The target is the bacterial large ribosomal subunit protein uL18.

Target sequence: MSKTAQKSVLRERRKKRIRKKIGGGTSERPRLSVFRSDMHVYAQVIDDLNGVTLASVSSFERGNHRRANVEVCQELGKTLAERCKAKNIGAVVFDKNGFAYHGRVKALADGARDGGLQF

Starting nanobody, numbered sequentially along its chain: QLQLVESGGGLVQPGGSLRLSCEASGFTFGRSLDGWYRQAPGKQRELVAYIFFYGSTYYADSVKGRFTISRDNAKNTVYLQMNSLRPEDTAIYYCAKVVFYSGRDGDDYWGKGTPVTVSS

Here is the predicted structure of the unmutated complex.
Amino acid sequence: MSKTAQKSVLRERRKKRIRKKIGGGTSERPRLSVFRSDMHVYAQVIDDLNGVTLASVSSFERGNHRRANVEVCQELGKTLAERCKAKNIGAVVFDKNGFAYHGRVKALADGARDGGLQF
Amino acid sequence: QLQLVESGGGLVQPGGSLRLSCEASGFTFGRSLDGWYRQAPGKQRELVAYIFFYGSTYYADSVKGRFTISRDNAKNTVYLQMNSLRPEDTAIYYCAKVVFYSGRDGDDYWGKGTPVTVSS
Repeated sequence: MSKTAQKSVLRERRKKRIRKKIGGGTSERPRLSVFRSDMHVYAQVIDDLNGVTLASVSSFERGNHRRANVEVCQELGKTLAERCKAKNIGAVVFDKNGFAYHGRVKALADGARDGGLQF
Repeated sequence: QLQLVESGGGLVQPGGSLRLSCEASGFTFGRSLDGWYRQAPGKQRELVAYIFFYGSTYYADSVKGRFTISRDNAKNTVYLQMNSLRPEDTAIYYCAKVVFYSGRDGDDYWGKGTPVTVSS
């Protein structure tokens, strides 16, 4: 195996180990992490390797007196995609953090895809 | 049980500065979003700023460039530095915390509020 091919293989193995250990996000393909509470939904786009959030969105931005619904979450997803585009982020790894993929979580993901994020 | 206690409010002249503190007493396990809301008399409570676990921040347009949210994890305290205060900033300021959990809804916590009055 050539020196260049060996170096490439070792680099890919390191990336896979780090993803498993930390949550899988890198600067090139950060992790779209979604959480929710009864009233709100939150999403972060995280570079887990460097420990930074590159973009985020929260239904707190709309105020706290109304429960975030599917429509709000879809709008938040589109907003998140816009914020990602401003930082040259086009592709992410989706992490629903153990939530079922429906309702508000699905709506946020759908909005982000509609806004151009690939995952 | 987690409790949030705000402090640092008061009376200040226009153009002045205040630093609000929100100290969490009690235990939380996990990562959180922390924020500040305010409510002027007769108005709806509105978001001022929030800060995510890794430090990403958001500010309402009305406070951008004047207010700064920060967090000291060692002291379990979130701050709001308010500069160039205007009469329109007069409100009761509330801190809020959401603690995230895998697979279930997070817990929302609110402080009791600290009043800020900006007037000459």

All structures described here are computed models of the nanobody with its target, and the binding outcomes are predictions drawn from them rather than measurements.

The first candidate carries D105→Y in the binder's CDR3, and predicted binding is reduced relative to the starting design, which serves as the template until a candidate improves on it. Aspartate forms a salt bridge with target R36 while lying near the like charge of target D38. Tyrosine removes that repulsion and hydrogen-bonds to R36, but this apparently does not repay the lost charge pair.

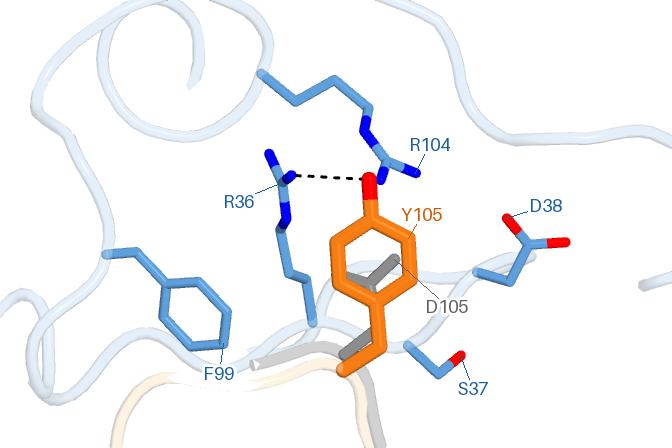
D105→Y beside target R36, S37 and D38, with the old side chain in gray, the new in orange and target residues in blue. The close-ups each come from a single predicted structure, whose polar contacts are dashed; the discussion ignores those that don't recur across predictions.

G103→D, also in CDR3, is disfavored by the calculation. The glycine makes a backbone-to-backbone hydrogen bond with target N97, whereas the candidate cannot be placed reliably on the target. So close an approach of two main chains may leave little room for a charged side chain.

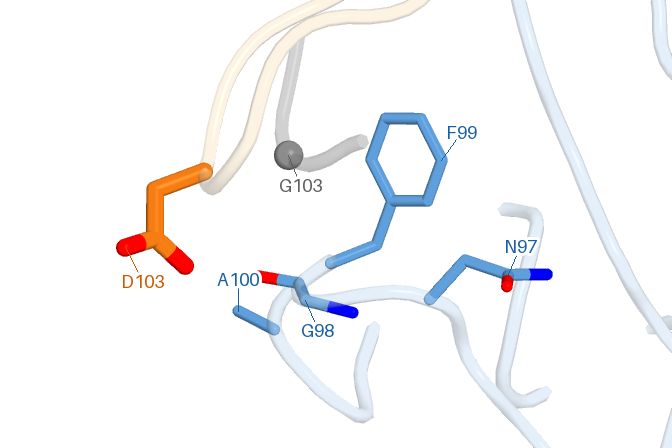
G103→D near target N97, G98 and F99.

With Y101→M in CDR3, predicted binding is unchanged. Both side chains only graze target F35 and F99, so the ring probably contributes little. The replacement is not kept.

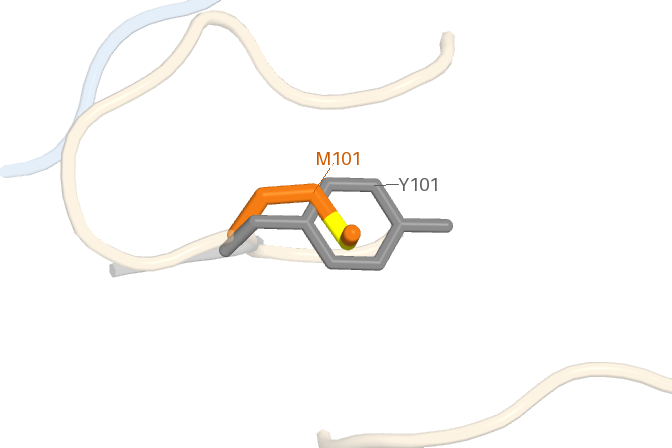
Y101→M, with no target residue near enough to be drawn.

The CDR3 pair G106→Y + D108→W is expected to give a much weaker binder. In the template, G106 hydrogen-bonds through its backbone to that of target R36, and D108 bonds to target S37. The candidate has no dependable modeled arrangement. Two large rings could crowd this polar edge, although their effects cannot be separated.

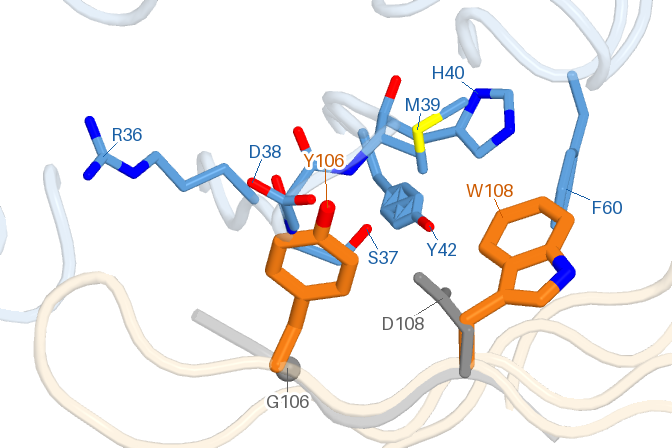
G106→Y + D108→W laid onto the template's pose, near target R36, S37 and Y42.

Combining Y50→F in CDR2 with D105→G in CDR3 greatly reduces predicted binding. The pair removes both the hydroxyl that bonds to target E61 and the carboxylate that pairs with target R36. How the candidate would sit is uncertain, but losing polar anchors in two separate loops is a plausible cause.

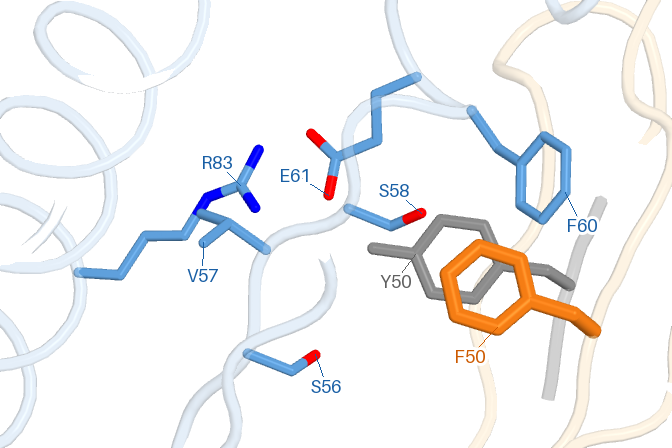
Y50→F beside target S58, F60 and E61.

F52→D in CDR2 leaves predicted binding about the same, and the template stands. Phenylalanine rests against target Y42, Q44 and S56, while aspartate scarcely reaches Y42. New contacts elsewhere, from binder F100 to target R36 and binder D108 to target M39, may offset the loss.

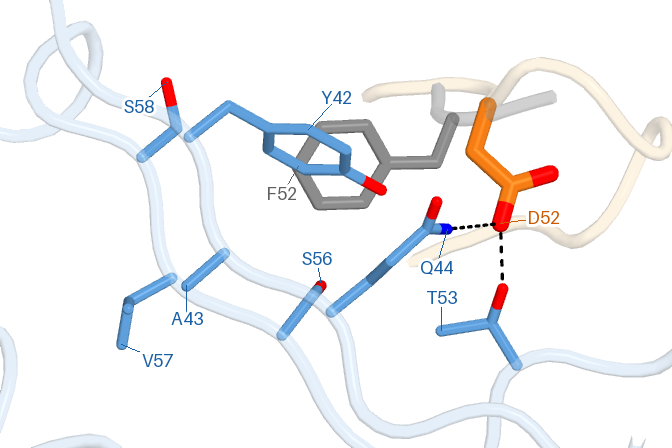
F52→D facing target Y42, Q44 and S56.

The calculation is indifferent to S102→T in CDR3, which is not carried forward. Serine hydrogen-bonds to the backbone of target N97, whereas threonine only brushes that residue and its neighbor G98. This particular bond appears dispensable.

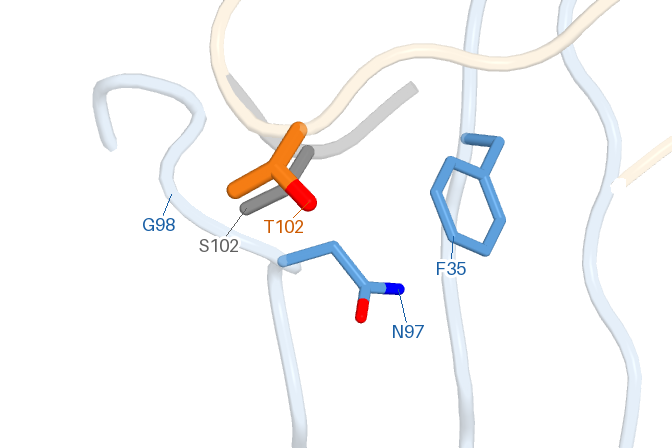
S102→T near target F35, N97 and G98.

The candidate with F52→L is expected to be a weaker binder. Of the ring's partners on the target strands, leucine keeps only Q44, and the hydrogen bond between binder S56 and target S56 also disappears. Lost packing is not a sufficient explanation, since aspartate gives up more at this position without a predicted penalty. The difference may lie in how the surrounding interface adjusts.

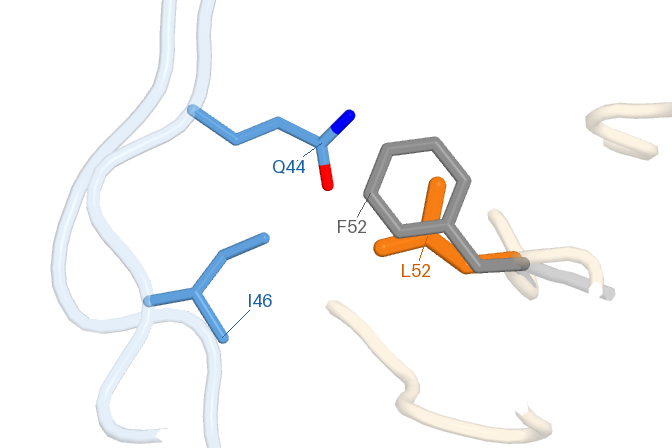
F52→L near target Q44 and I46, with the template laid onto the new pose.

S56→R + V98→L, in CDR2 and CDR3 respectively, is strongly disfavored. The binder's small serine fits against target T53 and bonds to target S56, while its valine meets target Y42 and F60. Both replacements are larger and might overfill these sites, but there is no trustworthy model of the complex, and neither can be singled out.

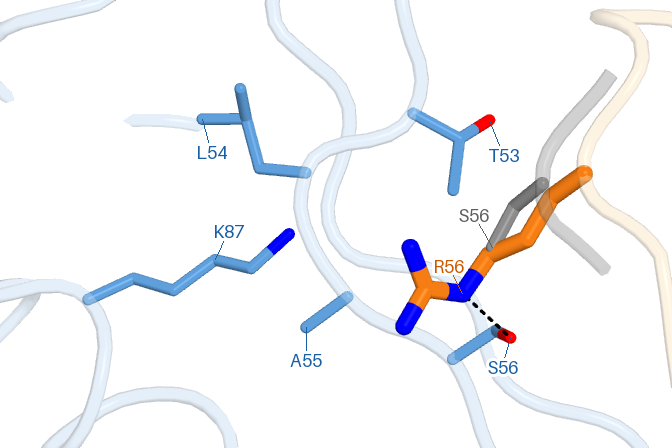
S56→R beside target T53, A55 and S56.

For L33→W + D105→N, in CDR1 and CDR3, predicted binding is essentially unchanged. Tryptophan exchanges leucine's contact with target F60 for target Y42 and S58. Asparagine turns the salt bridge with target R36 into a hydrogen bond and removes the negative charge near target D38. Gains and losses may cancel, and neither replacement is kept.

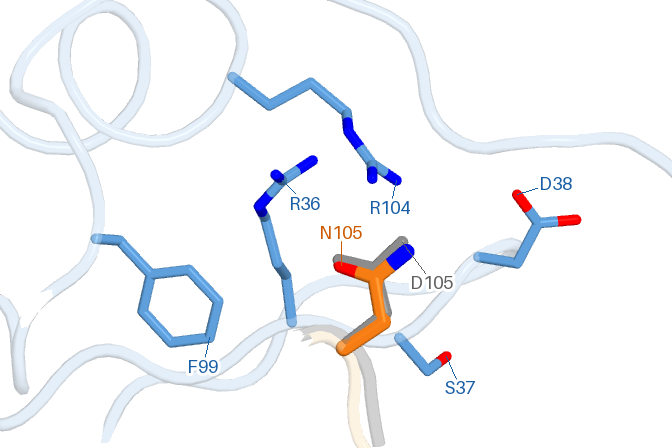
D105→N beside target R36, S37 and D38.

With F53→Y in CDR2, predicted binding is improved. Phenylalanine hardly meets target Q44, but tyrosine lies against it and forms a hydrogen bond. A hydroxyl suits the glutamine amide and probably helps seat the loop, where binder Y50 also gains a bond to the backbone of target S58. This candidate becomes the template.

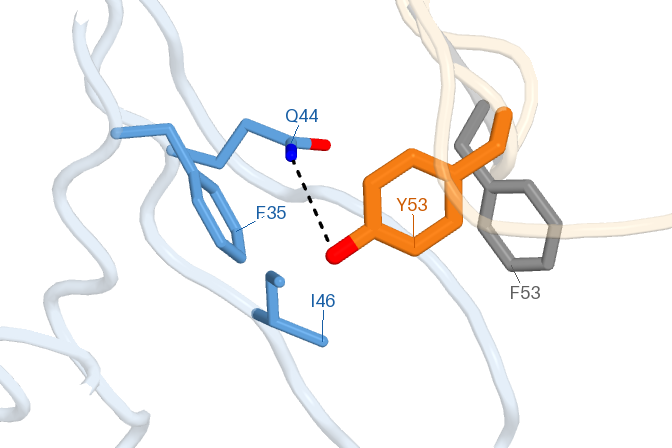
F53→Y near target F35, Q44 and I46.

Y50→W in CDR2 sharply reduces predicted binding. Tyrosine hydrogen-bonds to both target E61 and the backbone of target S58. Tryptophan makes neither bond and lies against target Y42, Q44 and S58 as the binder shifts position. The bulkier ring seems unable to reproduce the tyrosine's polar fit.

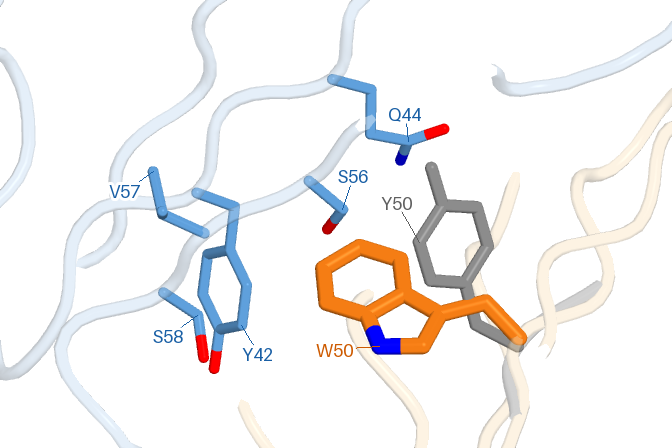
Y50→W near target Y42, Q44 and S58, with the template laid onto the new pose.

F52→Y is favored by the calculation. The CDR2 ring keeps its contacts with target Y42, Q44 and S56 and adds a hydrogen bond to the backbone of target V57. Unlike aspartate or leucine, tyrosine preserves the aromatic fit while supplying a polar tip, which likely explains its advantage. It joins Y53 in the template.

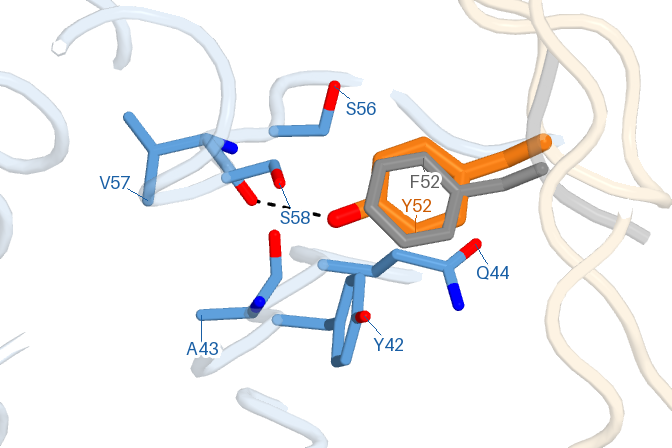
F52→Y among target Y42, Q44, S56 and V57.

The CDR3 pair Y101→V + D108→E is expected to make a stronger binder. Valine, like the tyrosine before it, remains at the fringe of target F35 and F99. In the current template D108 only skims target S37 and Y42, whereas glutamate, one methylene longer, rests against S37 and hydrogen-bonds to it. Added reach is a possible explanation, but neither replacement is tested alone. Both enter the template.

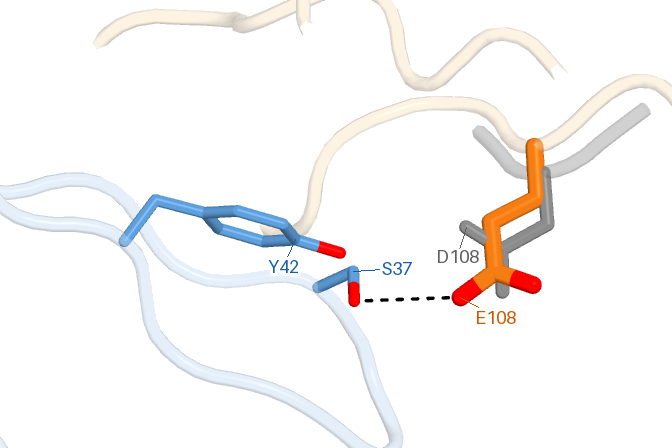
D108→E beside target S37 and Y42.

Y54→W in CDR2 is heavily disfavored. Tyrosine covers a largely nonpolar strand surface formed by target I46, G51, V52 and T53. Tryptophan contacts target Q44 and T53 instead, and binder Y50 loses its hold on target S58. A new hydrogen bond to T53 apparently cannot compensate for the poorer match in shape.

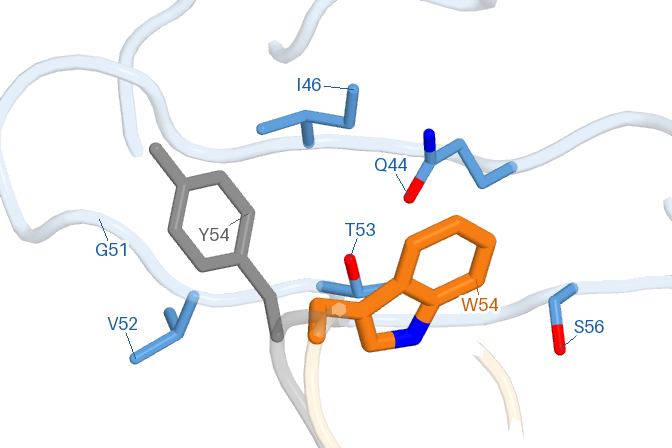
Y54→W near target Q44, I46, G51, V52 and T53.

Predicted binding falls steeply with F100→I in CDR3. Phenylalanine spans two target aromatics, F35 and Y42, while the shorter, branched isoleucine reaches only F35. Hydrogen bonds from binder Y50 and S56 are lost too, suggesting that the ring helps position the binder beyond its own loop.

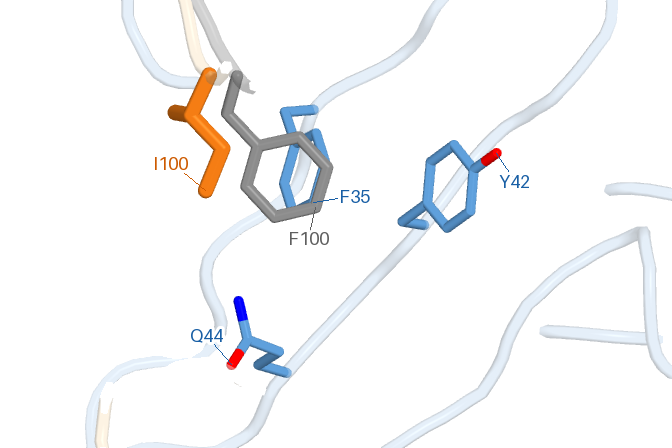
F100→I beside target F35 and Y42.

L33→I in CDR1 is expected to yield a far weaker binder. In this template leucine touches both target Y42 and F60, but its isomer keeps only Y42, and several CDR2 contacts are lost as well. Since size and hydrophobicity hardly change, the position of the branch probably matters.

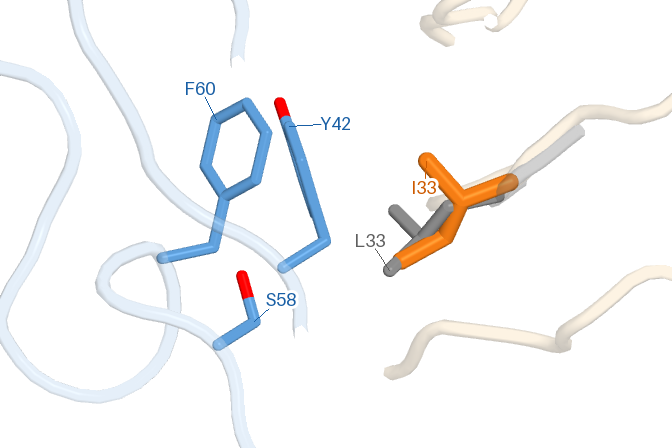
L33→I near target Y42, S58 and F60.

Y58→H in CDR2 reduces predicted binding. Either ring lies against target E61, and the only contact lost is between binder Y54 and target T53. The smaller, more polar histidine may cover the site less well, but the contacts do not clearly explain the result.

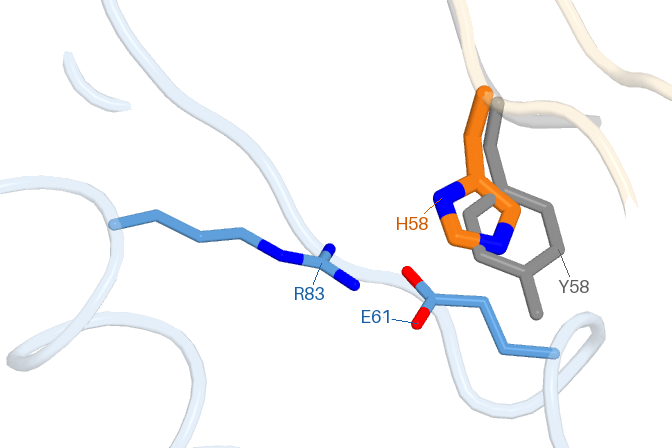
Y58→H beside target E61 and R83.

V98→M in CDR3 makes no appreciable difference to predicted binding. Methionine retains valine's contacts with target Y42 and F60, perhaps because its flexible chain adapts to the space. Nearby, binder Y50 gains contact with F60 as binder L33 loses it. The template is retained.

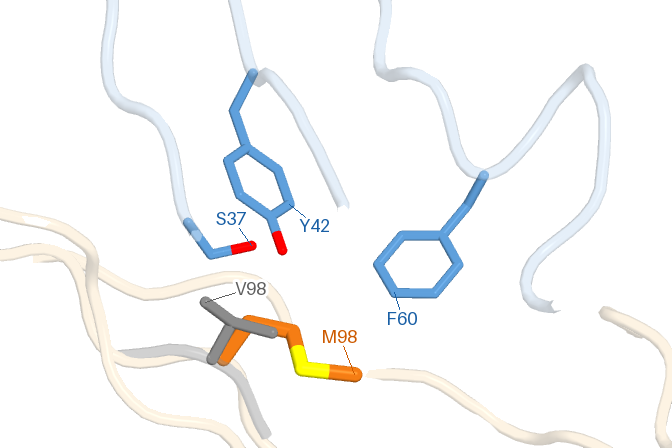
V98→M near target S37, Y42 and F60.

The best design overall carries F52→Y + F53→Y + Y101→V + D108→E. Its interface is modeled with confidence, and its predicted binding is greatly improved over that of the starting nanobody.

Final sequence: QLQLVESGGGLVQPGGSLRLSCEASGFTFGRSLDGWYRQAPGKQRELVAYIYYYGSTYYADSVKGRFTISRDNAKNTVYLQMNSLRPEDTAIYYCAKVVFVSGRDGDEYWGKGTPVTVSS

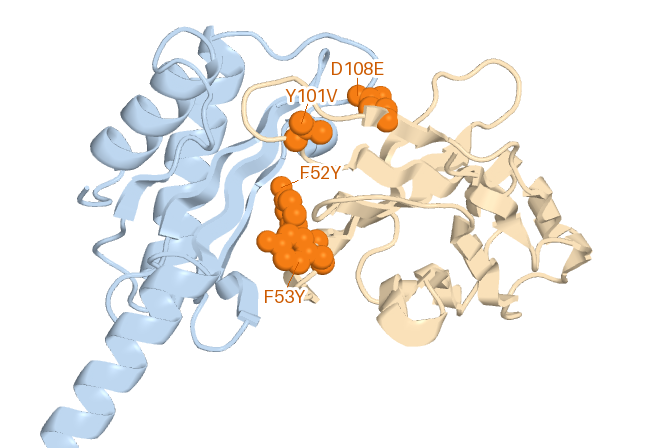
The final complex, with the target in pale blue, the binder in pale orange and side chains that differ from the start as orange spheres.

Against uL18, the predictions favor a CDR2 rich in tyrosine, whose ring covers surface while its hydroxyl finds polar partners. Binder Y50 bonds to target S58 and E61, Y52 bonds to the backbone of target V57, and Y54 covers the patch around target I46. Tyrosine is also preferred at binder positions 58 and 53, although the bond from Y53 to target Q44 is not evident in the final model.

The target's aromatic F35, Y42 and F60 call for well-fitted hydrophobic partners: phenylalanine at binder position 100, leucine at 33 and valine or methionine at 98, supported by framework Y37 and L47. Along the polar edge, the favored binder offers D105 to target R36 and E108 to target S37, with glycines at 103 and 106 making backbone hydrogen bonds. Binder positions 101 and 102 appear more tolerant.

The calculations argue against tryptophan at binder positions 50 and 54, isoleucine at 33 and 100, leucine at 52, histidine at 58, aspartate at 103 and tyrosine at 105. They also disfavor the paired enlargements at 106 and 108 or at 56 and 98, and the joint removal of polar groups at 50 and 105. They favor small extensions that preserve existing packing and bring a hydrogen-bonding group within reach of the target.